# A minibinder interface on RutC

The target was RutC, a putative aminoacrylate peracid reductase from Bacillota.

Target sequence: MFTQAISSPNAPKALGPYSQAIKLGDFVYLSGQIPMDPSTGAIVEGGIQEQTQQVLKNIEAVLSEMNLETRHVVKTTVFMTDLSEFDDMNKIYGAYFNEPFPARSTIQVVALPKGAKIEIECTVIDTLAYERQMNQGCGGGCSGGCSDGDCGCDCEEGHDCGCEECGK

Its binding site was a mostly helical surface with a loop at one edge, and its partner was a 63-residue minibinder.

Starting binder sequence: GRYIFPRKDYEYFLSRGEPIREIIYRLAIRYKVSVSDAYELEDKVDNSERYVELDGDNIIVTV

A model of the two together, with the target as the first chain:
């Protein structure tokens, strides 16, 4: 089977014909998350900021099932019922992402499930295998172990190759 | 109060030049502190290191 459904006990259960996320190769598509507390099954109390916080916690829970983090998110789509609350939402949203930020669309909709004020869906690229390969490569030339396998690295008298531990 | 956050996140944001007060706010929002408590915590700290204790893999923020 090429597609893999992802399920986290720490995010709201998929109560319908959908998955919390679906993965095909390196591409991951998360279902839109509403600010449901997975322990109560209800939308969290509070306004846009409390609801945004819960949505992002739910997203992180799904990502962690794949050992992924918000840095692997490449696109978000933010659905809000009232864009006048955008700046308040954005202050919470910004706590969860670092540069380079995911691409983002934010739109106003008429309604969201269960009366939610916000829903966020994510597109994710799983780069972990590629990151491990890059970290294991000798991108800096010969390391302290460059004599093994007769690599021919001439690091004696000098520092010509900038020998460091592998991965630098 | 007394709050515990991951040290790696704190040090990452410090290395990027973020002010300590903003780092503490981000950690508070992200690590399940209520929004109102996160704003109160932000109000009680400044950009000095005096509120932050390093403890193994964590930091402890005391206000």
């Amino acid at each position: 089977m090429f597609t893999q459904a992802i399920s986290s006990p720490n995010a709201p259960k998929a109560l319908g014909p959908y998955s919390q996320a679906i993965k095909l190769g390196d591409f991951v598509y998360l279902s839109g998350q509403i600010p449901m507390d997975p322990s109560t099954g209800a939308i969290v109390e509070g306004g846009i900021q409390e609801q945004t916080q819960q949505v992002l916690k739910n997203i992180e829970a799904v990502l962690s099932e794949m050992n992924l983090e918000t840095r692997h998110v490449v696109k978000t789509t933010v659905f809000m019922t009232d864009l006048s609350e955008f700046d308040d939402m954005n202050k919470i949203y910004g706590a969860y992402f670092n540069e380079p930020f995911p691409a983002r669309s934010t739109i106003q909709v008429v309604a969201l499930p269960k009366g939610a004020k916000i829903e966020i869906e994510c597109t994710v690229i799983d780069t972990l295998a590629y990151e491990r390969q890059m970290n294991q490569g000798c991108g800096g030339g010969c390391s302290g172990g460059c004599s093994d396998g007769d690599c021919g690295c001439d690091c004696e008298e000098g520092h010509d190759c900038g020998c460091e531990e592998c991965g630098k | 109060g007394r709050y515990i956050f991951p040290r790696k996140d704190y040090e990452y944001f410090l290395s990027r030049g973020e002010p300590i007060r903003e780092i503490i706010y981000r950690l508070a929002i992200r690590y399940k502190v209520s929004v109102s408590d996160a704003y109160e915590l932000e109000d009680k700290v400044d950009n000095s290191e005096r509120y932050v204790e390093l403890d193994g893999d964590n930091i402890i923020v005391t206000v």

In the starting model, Tyr12, Phe13 and Arg16 of the binder's first helix met the target loop at Asn98 and Glu99. The second helix lay across target Lys91, Ile92, Ala95 and Tyr96 and reached Gln53 and Glu60. The following loop and third helix extended the interface to target Lys57, Gln49 and Glu50.

All structures and outcomes here reflect a prediction model's view of the interface, not laboratory measurement. Each round compared a variant with the baseline, the best design up to that point.

## The loop before the third helix

Round 1 concerned K32G, which was predicted to bind more tightly than the starting design. Binder Lys32 had rested against target Lys57, whereas glycine only grazed Gln53, and binder Val35 lost touch with target Ile92. These losses did not explain the gain, although glycine's backbone freedom may have suited the loop. The replacement was carried forward.

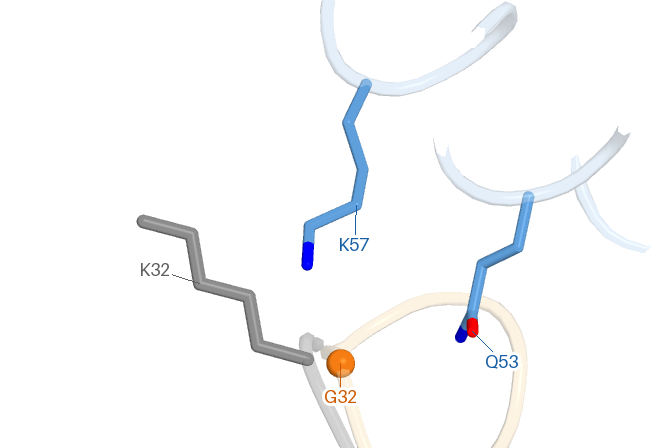
K32G near target Gln53 and Lys57, with the old side chain in gray, the new residue in orange and target residues in blue. Throughout, dashed lines are the polar contacts of just the one model drawn; the text goes by what most predictions agree on, which may be fewer bonds.

## The three helices

With F13L+R26K in round 2, modelled binding improved. In the binder's first helix, Leu13 only brushed target Asn98, against which phenylalanine had packed. In the second, Lys26 stayed on target Ala95 but lacked arginine's hydrogen bond to the Gly94 backbone.

Elsewhere, binder Tyr25 gained a hydrogen bond to the backbone of target Lys91, while binder Ile29 and Val35 settled against target Tyr96 and Ile92, respectively. The smaller side chains may have let the binder seat itself better, but neither replacement could be credited alone. Both entered the baseline.

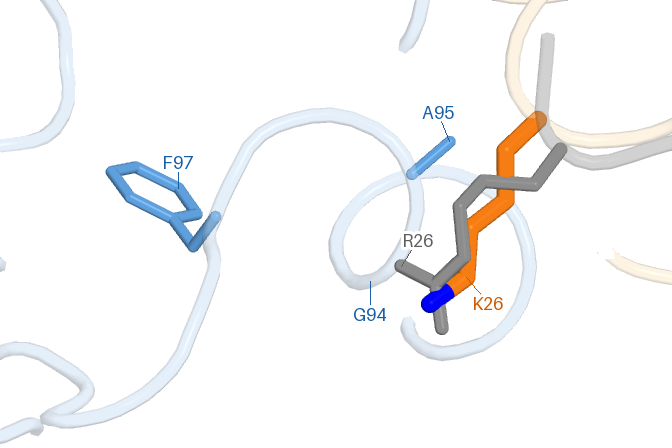
R26K beside target Gly94, Ala95 and Phe97.

In round 3, the V35I variant performed worse than the baseline in the prediction. On the binder's third helix, isoleucine kept valine's contacts with target Gln49 and Glu50 but lost the one with Ile92. The space may have been too confined for an extra carbon, and valine was retained.

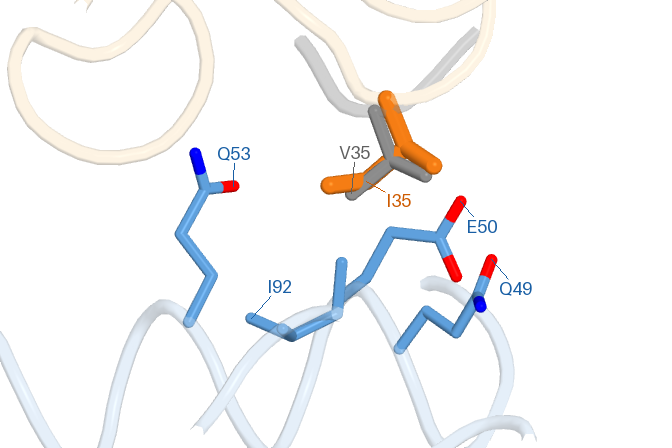
V35I among target Gln49, Glu50, Gln53 and Ile92.

## The face of the second helix

Once K26N+R30Y was introduced in round 4, binding was expected to fall far below the baseline. Binder Lys26 had lain against target Ala95, and Arg30 had paired with target Glu60 while leaning on Tyr96. The variant could not be placed reliably on the target, so its contacts were unknown, and the loss could not be assigned to either replacement.

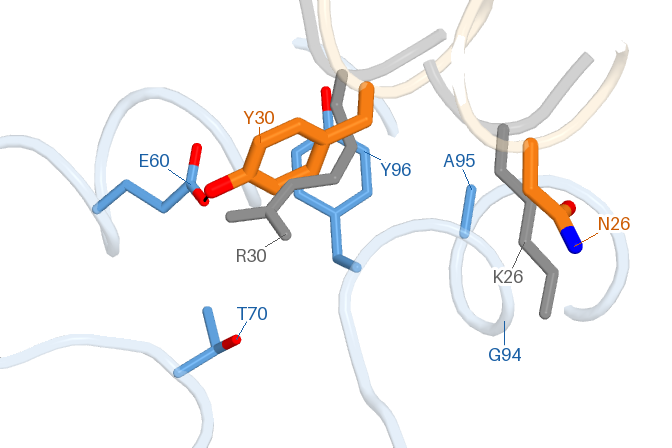
K26N+R30Y with target Glu60, Thr70, Gly94, Ala95 and Tyr96.

The computed result for I29F in round 5 was much weaker binding. Binder Ile29 had nestled against target Ile92, Ala95 and Tyr96, with its backbone hydrogen-bonded to Gln53 and Tyr96. Phenylalanine preserved those bonds but traded the packing against Tyr96 for contact with Lys91. Binder Tyr25 also lost its hydrogen bond, and Val35 its contact with target Ile92. The large, flat ring probably fitted this patch poorly and disturbed its neighbours.

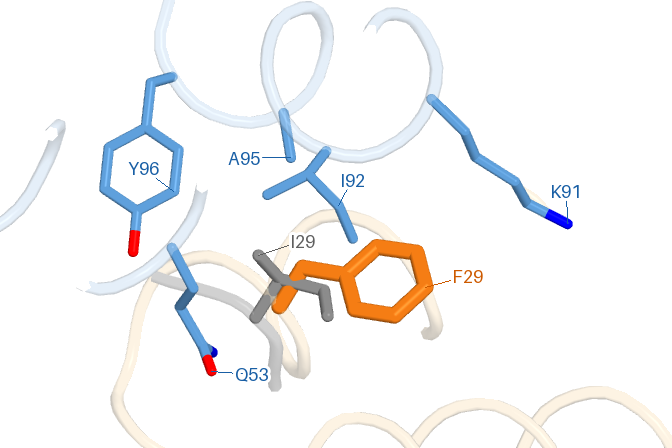
I29F with target Gln53, Lys91, Ile92, Ala95 and Tyr96.

For R30K in round 6, the predicted interface was likely equal to that of the baseline. Lysine still lay against target Tyr96 but formed no salt bridge with Glu60, suggesting that this ion pair contributed little. Arginine remained in the baseline.

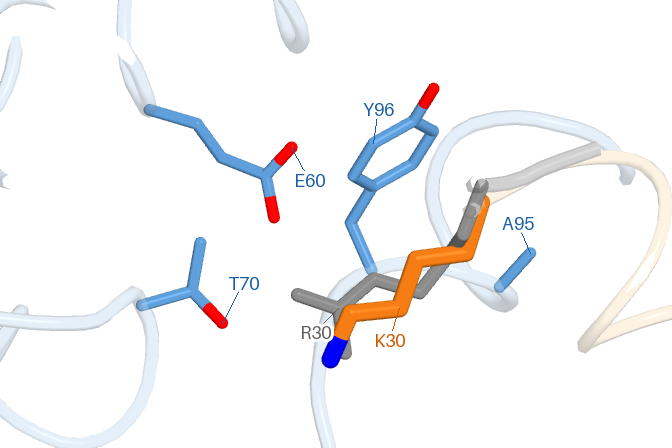
R30K near target Glu60, Thr70, Ala95 and Tyr96.

## The loops and adjoining helices

Round 7 concerned G32Q+V35I, which was predicted to bind more loosely. The backbone of binder Gln32 formed a hydrogen bond to target Gln53, while that of neighbouring Val33 lost its own. Binder Ile35 touched target Gln49, Glu50 and Gln53, but not Ile92. Because V35I had been unfavourable alone, it may have accounted for the decline. Neither replacement was kept.

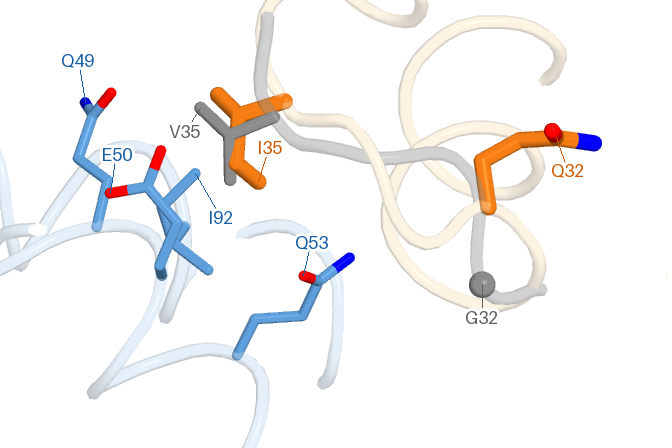
G32Q+V35I with target Gln49, Glu50, Gln53 and Ile92.

With R30W+E42Y in round 8, modelled binding weakened sharply. Binder Arg30 had engaged target Glu60 and Tyr96, whereas Glu42, on the third helix, had no consistent partner at this stage. No dependable arrangement of the complex emerged. Both variants with an aromatic residue at position 30 had thus fared badly, but each carried a second replacement that obscured the cause.

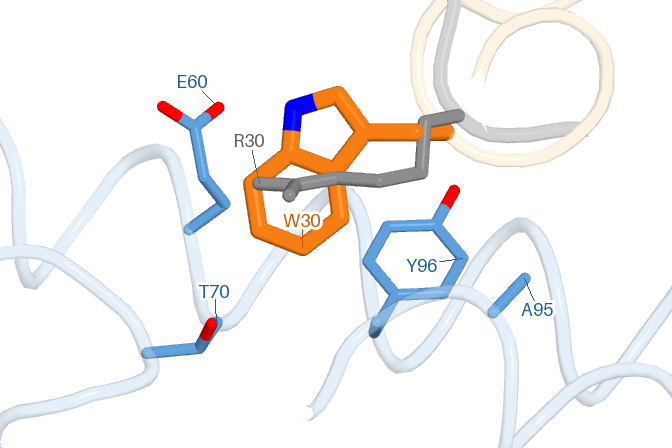
R30W near target Glu60, Thr70, Ala95 and Tyr96.

In round 9, the E18D variant was predicted to perform worse than the baseline. Position 18 lay in the loop between the binder's first two helices, and neither acid made lasting contact with the target. The contacts therefore offered no explanation, and glutamate stayed.

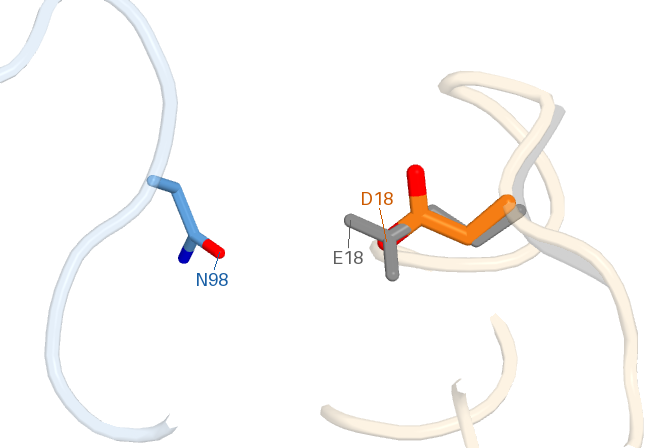
E18D shown with target Asn98.

## The surface around target Lys91 and Ile92

Once Y25F was introduced in round 10, binding was expected to increase. Tyr25, on the binder's second helix, had hydrogen-bonded to the backbone of target Lys91. Without the hydroxyl, the ring packed against both Lys91 and Ile92, although binder Val35 lost its own contact with Ile92. A lysine has a long hydrocarbon stem, which together with isoleucine plausibly offered a good surface for a nonpolar ring. Y25F joined the baseline.

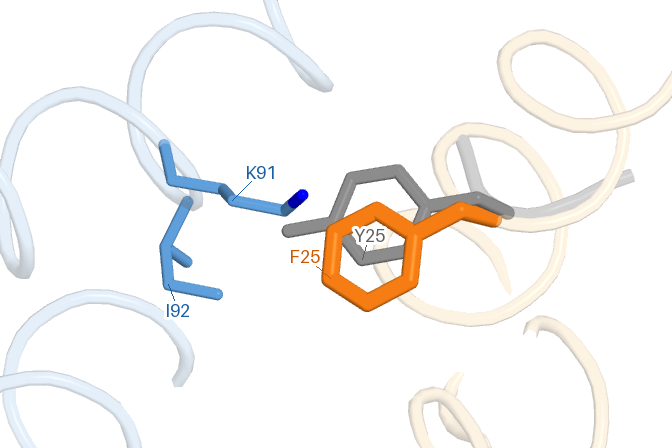
Y25F beside target Lys91 and Ile92.

The computed result for I29Q in round 11 was far weaker binding. No trustworthy placement of the variant was obtained. A polar amide was presumably a poor substitute for isoleucine against the hydrophobic patch of target Ile92, Ala95 and Tyr96.

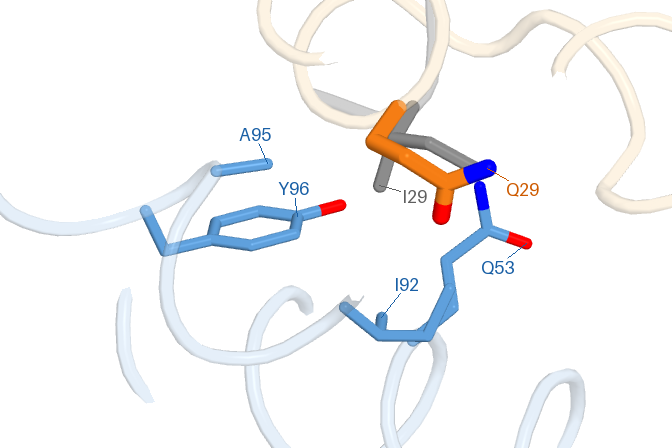
I29Q with target Gln53, Ile92, Ala95 and Tyr96.

## The surface around target Gln49 and Gln53

For V35Q in round 12, the predicted interface was likely much worse than that of the baseline. Glutamine kept valine's packing against target Gln49 and Glu50 and added hydrogen bonds to the Gln49 backbone and to Gln53. However, binder Ile29 lost its packing against target Ile92 and its backbone bond to Tyr96, and binder Val33 lost its bond to Gln53. The new hydrogen bonds apparently came at the expense of more valuable contacts.

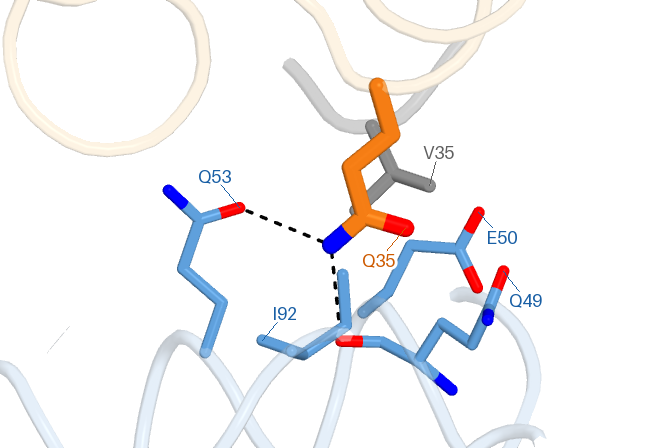
V35Q among target Gln49, Glu50, Gln53 and Ile92.

Round 13 concerned V35M, which was predicted to bind far more loosely. Methionine reached target Gln53 and Ile92 as well as Gln49 and Glu50, but the backbone bond from binder Val33 to Gln53 disappeared again. Isoleucine, glutamine and methionine are all larger than valine, so crowding was a more plausible common cause than polarity.

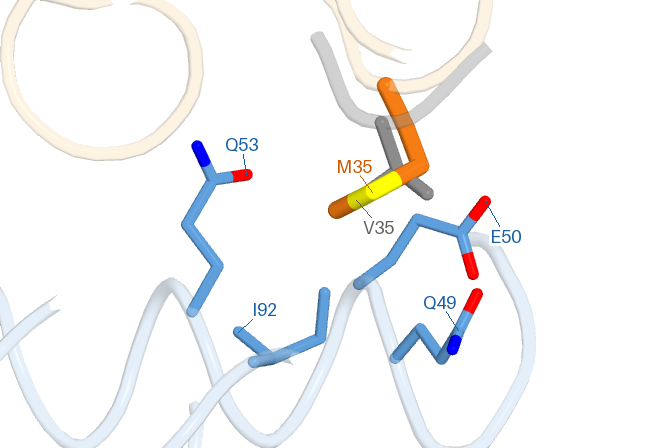
V35M among target Gln49, Glu50, Gln53 and Ile92.

With V33L in round 14, modelled binding held steady. This binder loop residue bonded to target Gln53 through its backbone both before and after, which probably made the side chain unimportant. The baseline kept valine.

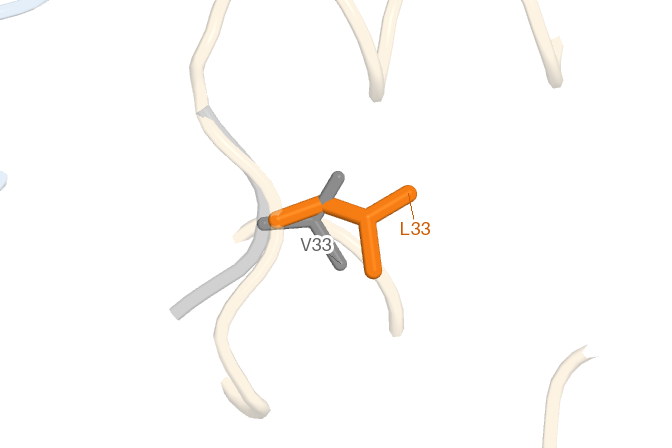
V33L, with no target residue near enough to be drawn.

## The second helix and target Lys91 to Tyr96

In round 15, the F25Q variant performed worse than the baseline in the prediction. Glutamine exchanged the ring's packing against target Lys91 and Ile92 for a hydrogen bond to Lys91. Binder Ile29 no longer packed against target Tyr96, and a salt bridge by then present between binder Glu42 and target Lys91 was lost. As with tyrosine, hydrogen bonding from this position seemed to be worth less than nonpolar packing.

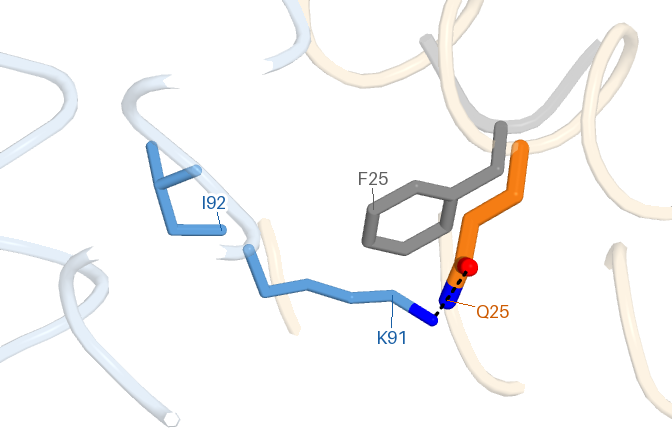
F25Q beside target Lys91 and Ile92.

Once I29H was introduced in round 16, binding was expected to decrease greatly. The modelled complex was too uncertain for contacts to be read. Histidine is both planar and polar, and so probably shared the drawbacks of phenylalanine and glutamine against target Ile92, Ala95 and Tyr96.

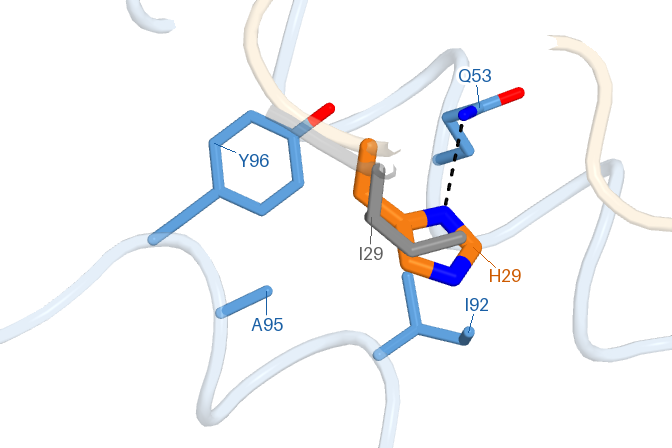
I29H with target Gln53, Ile92, Ala95 and Tyr96.

## The interface as a whole

The best design was the round 10 variant, carrying F13L+Y25F+R26K+K32G. Its predicted binding was far better than that of the starting design, and its interface was modelled with confidence.

Final binder sequence: GRYIFPRKDYEYLLSRGEPIREIIFKLAIRYGVSVSDAYELEDKVDNSERYVELDGDNIIVTV

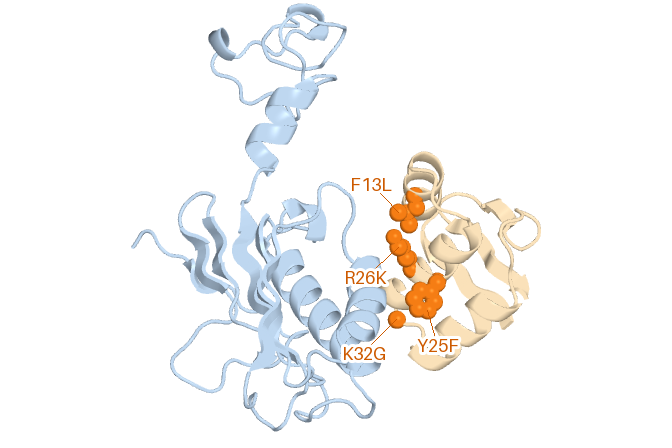
The final complex, with the target in pale blue, the binder in pale orange and the side chains that differ from the start as orange spheres.

The predictions favoured a nonpolar centre on the binder's second helix, with Ile29 against target Ile92, Ala95 and Tyr96, and Phe25 against Lys91 and Ile92. They also favoured a compact valine at binder position 35, facing target Gln49 and Glu50, along with glycine at 32, glutamate at 18, and Leu13 and Lys26 as a pair.

The backbones of binder Ile29 and Val33 held target Gln53. Around them, binder Tyr12 and Tyr39 met target Asn98 and Gln49, while binder Arg16, Arg30 and Glu42 paired with target Glu99, Glu60 and Lys91, respectively. Lysine at binder position 30 and leucine at 33 were tolerated.

The predictions argued against rings or polar groups at binder position 29, polar groups at 25, side chains larger than valine at 35 and, less certainly, aromatic residues at 30. They did not favour adding a local contact when it displaced neighbouring packing or backbone hydrogen bonds.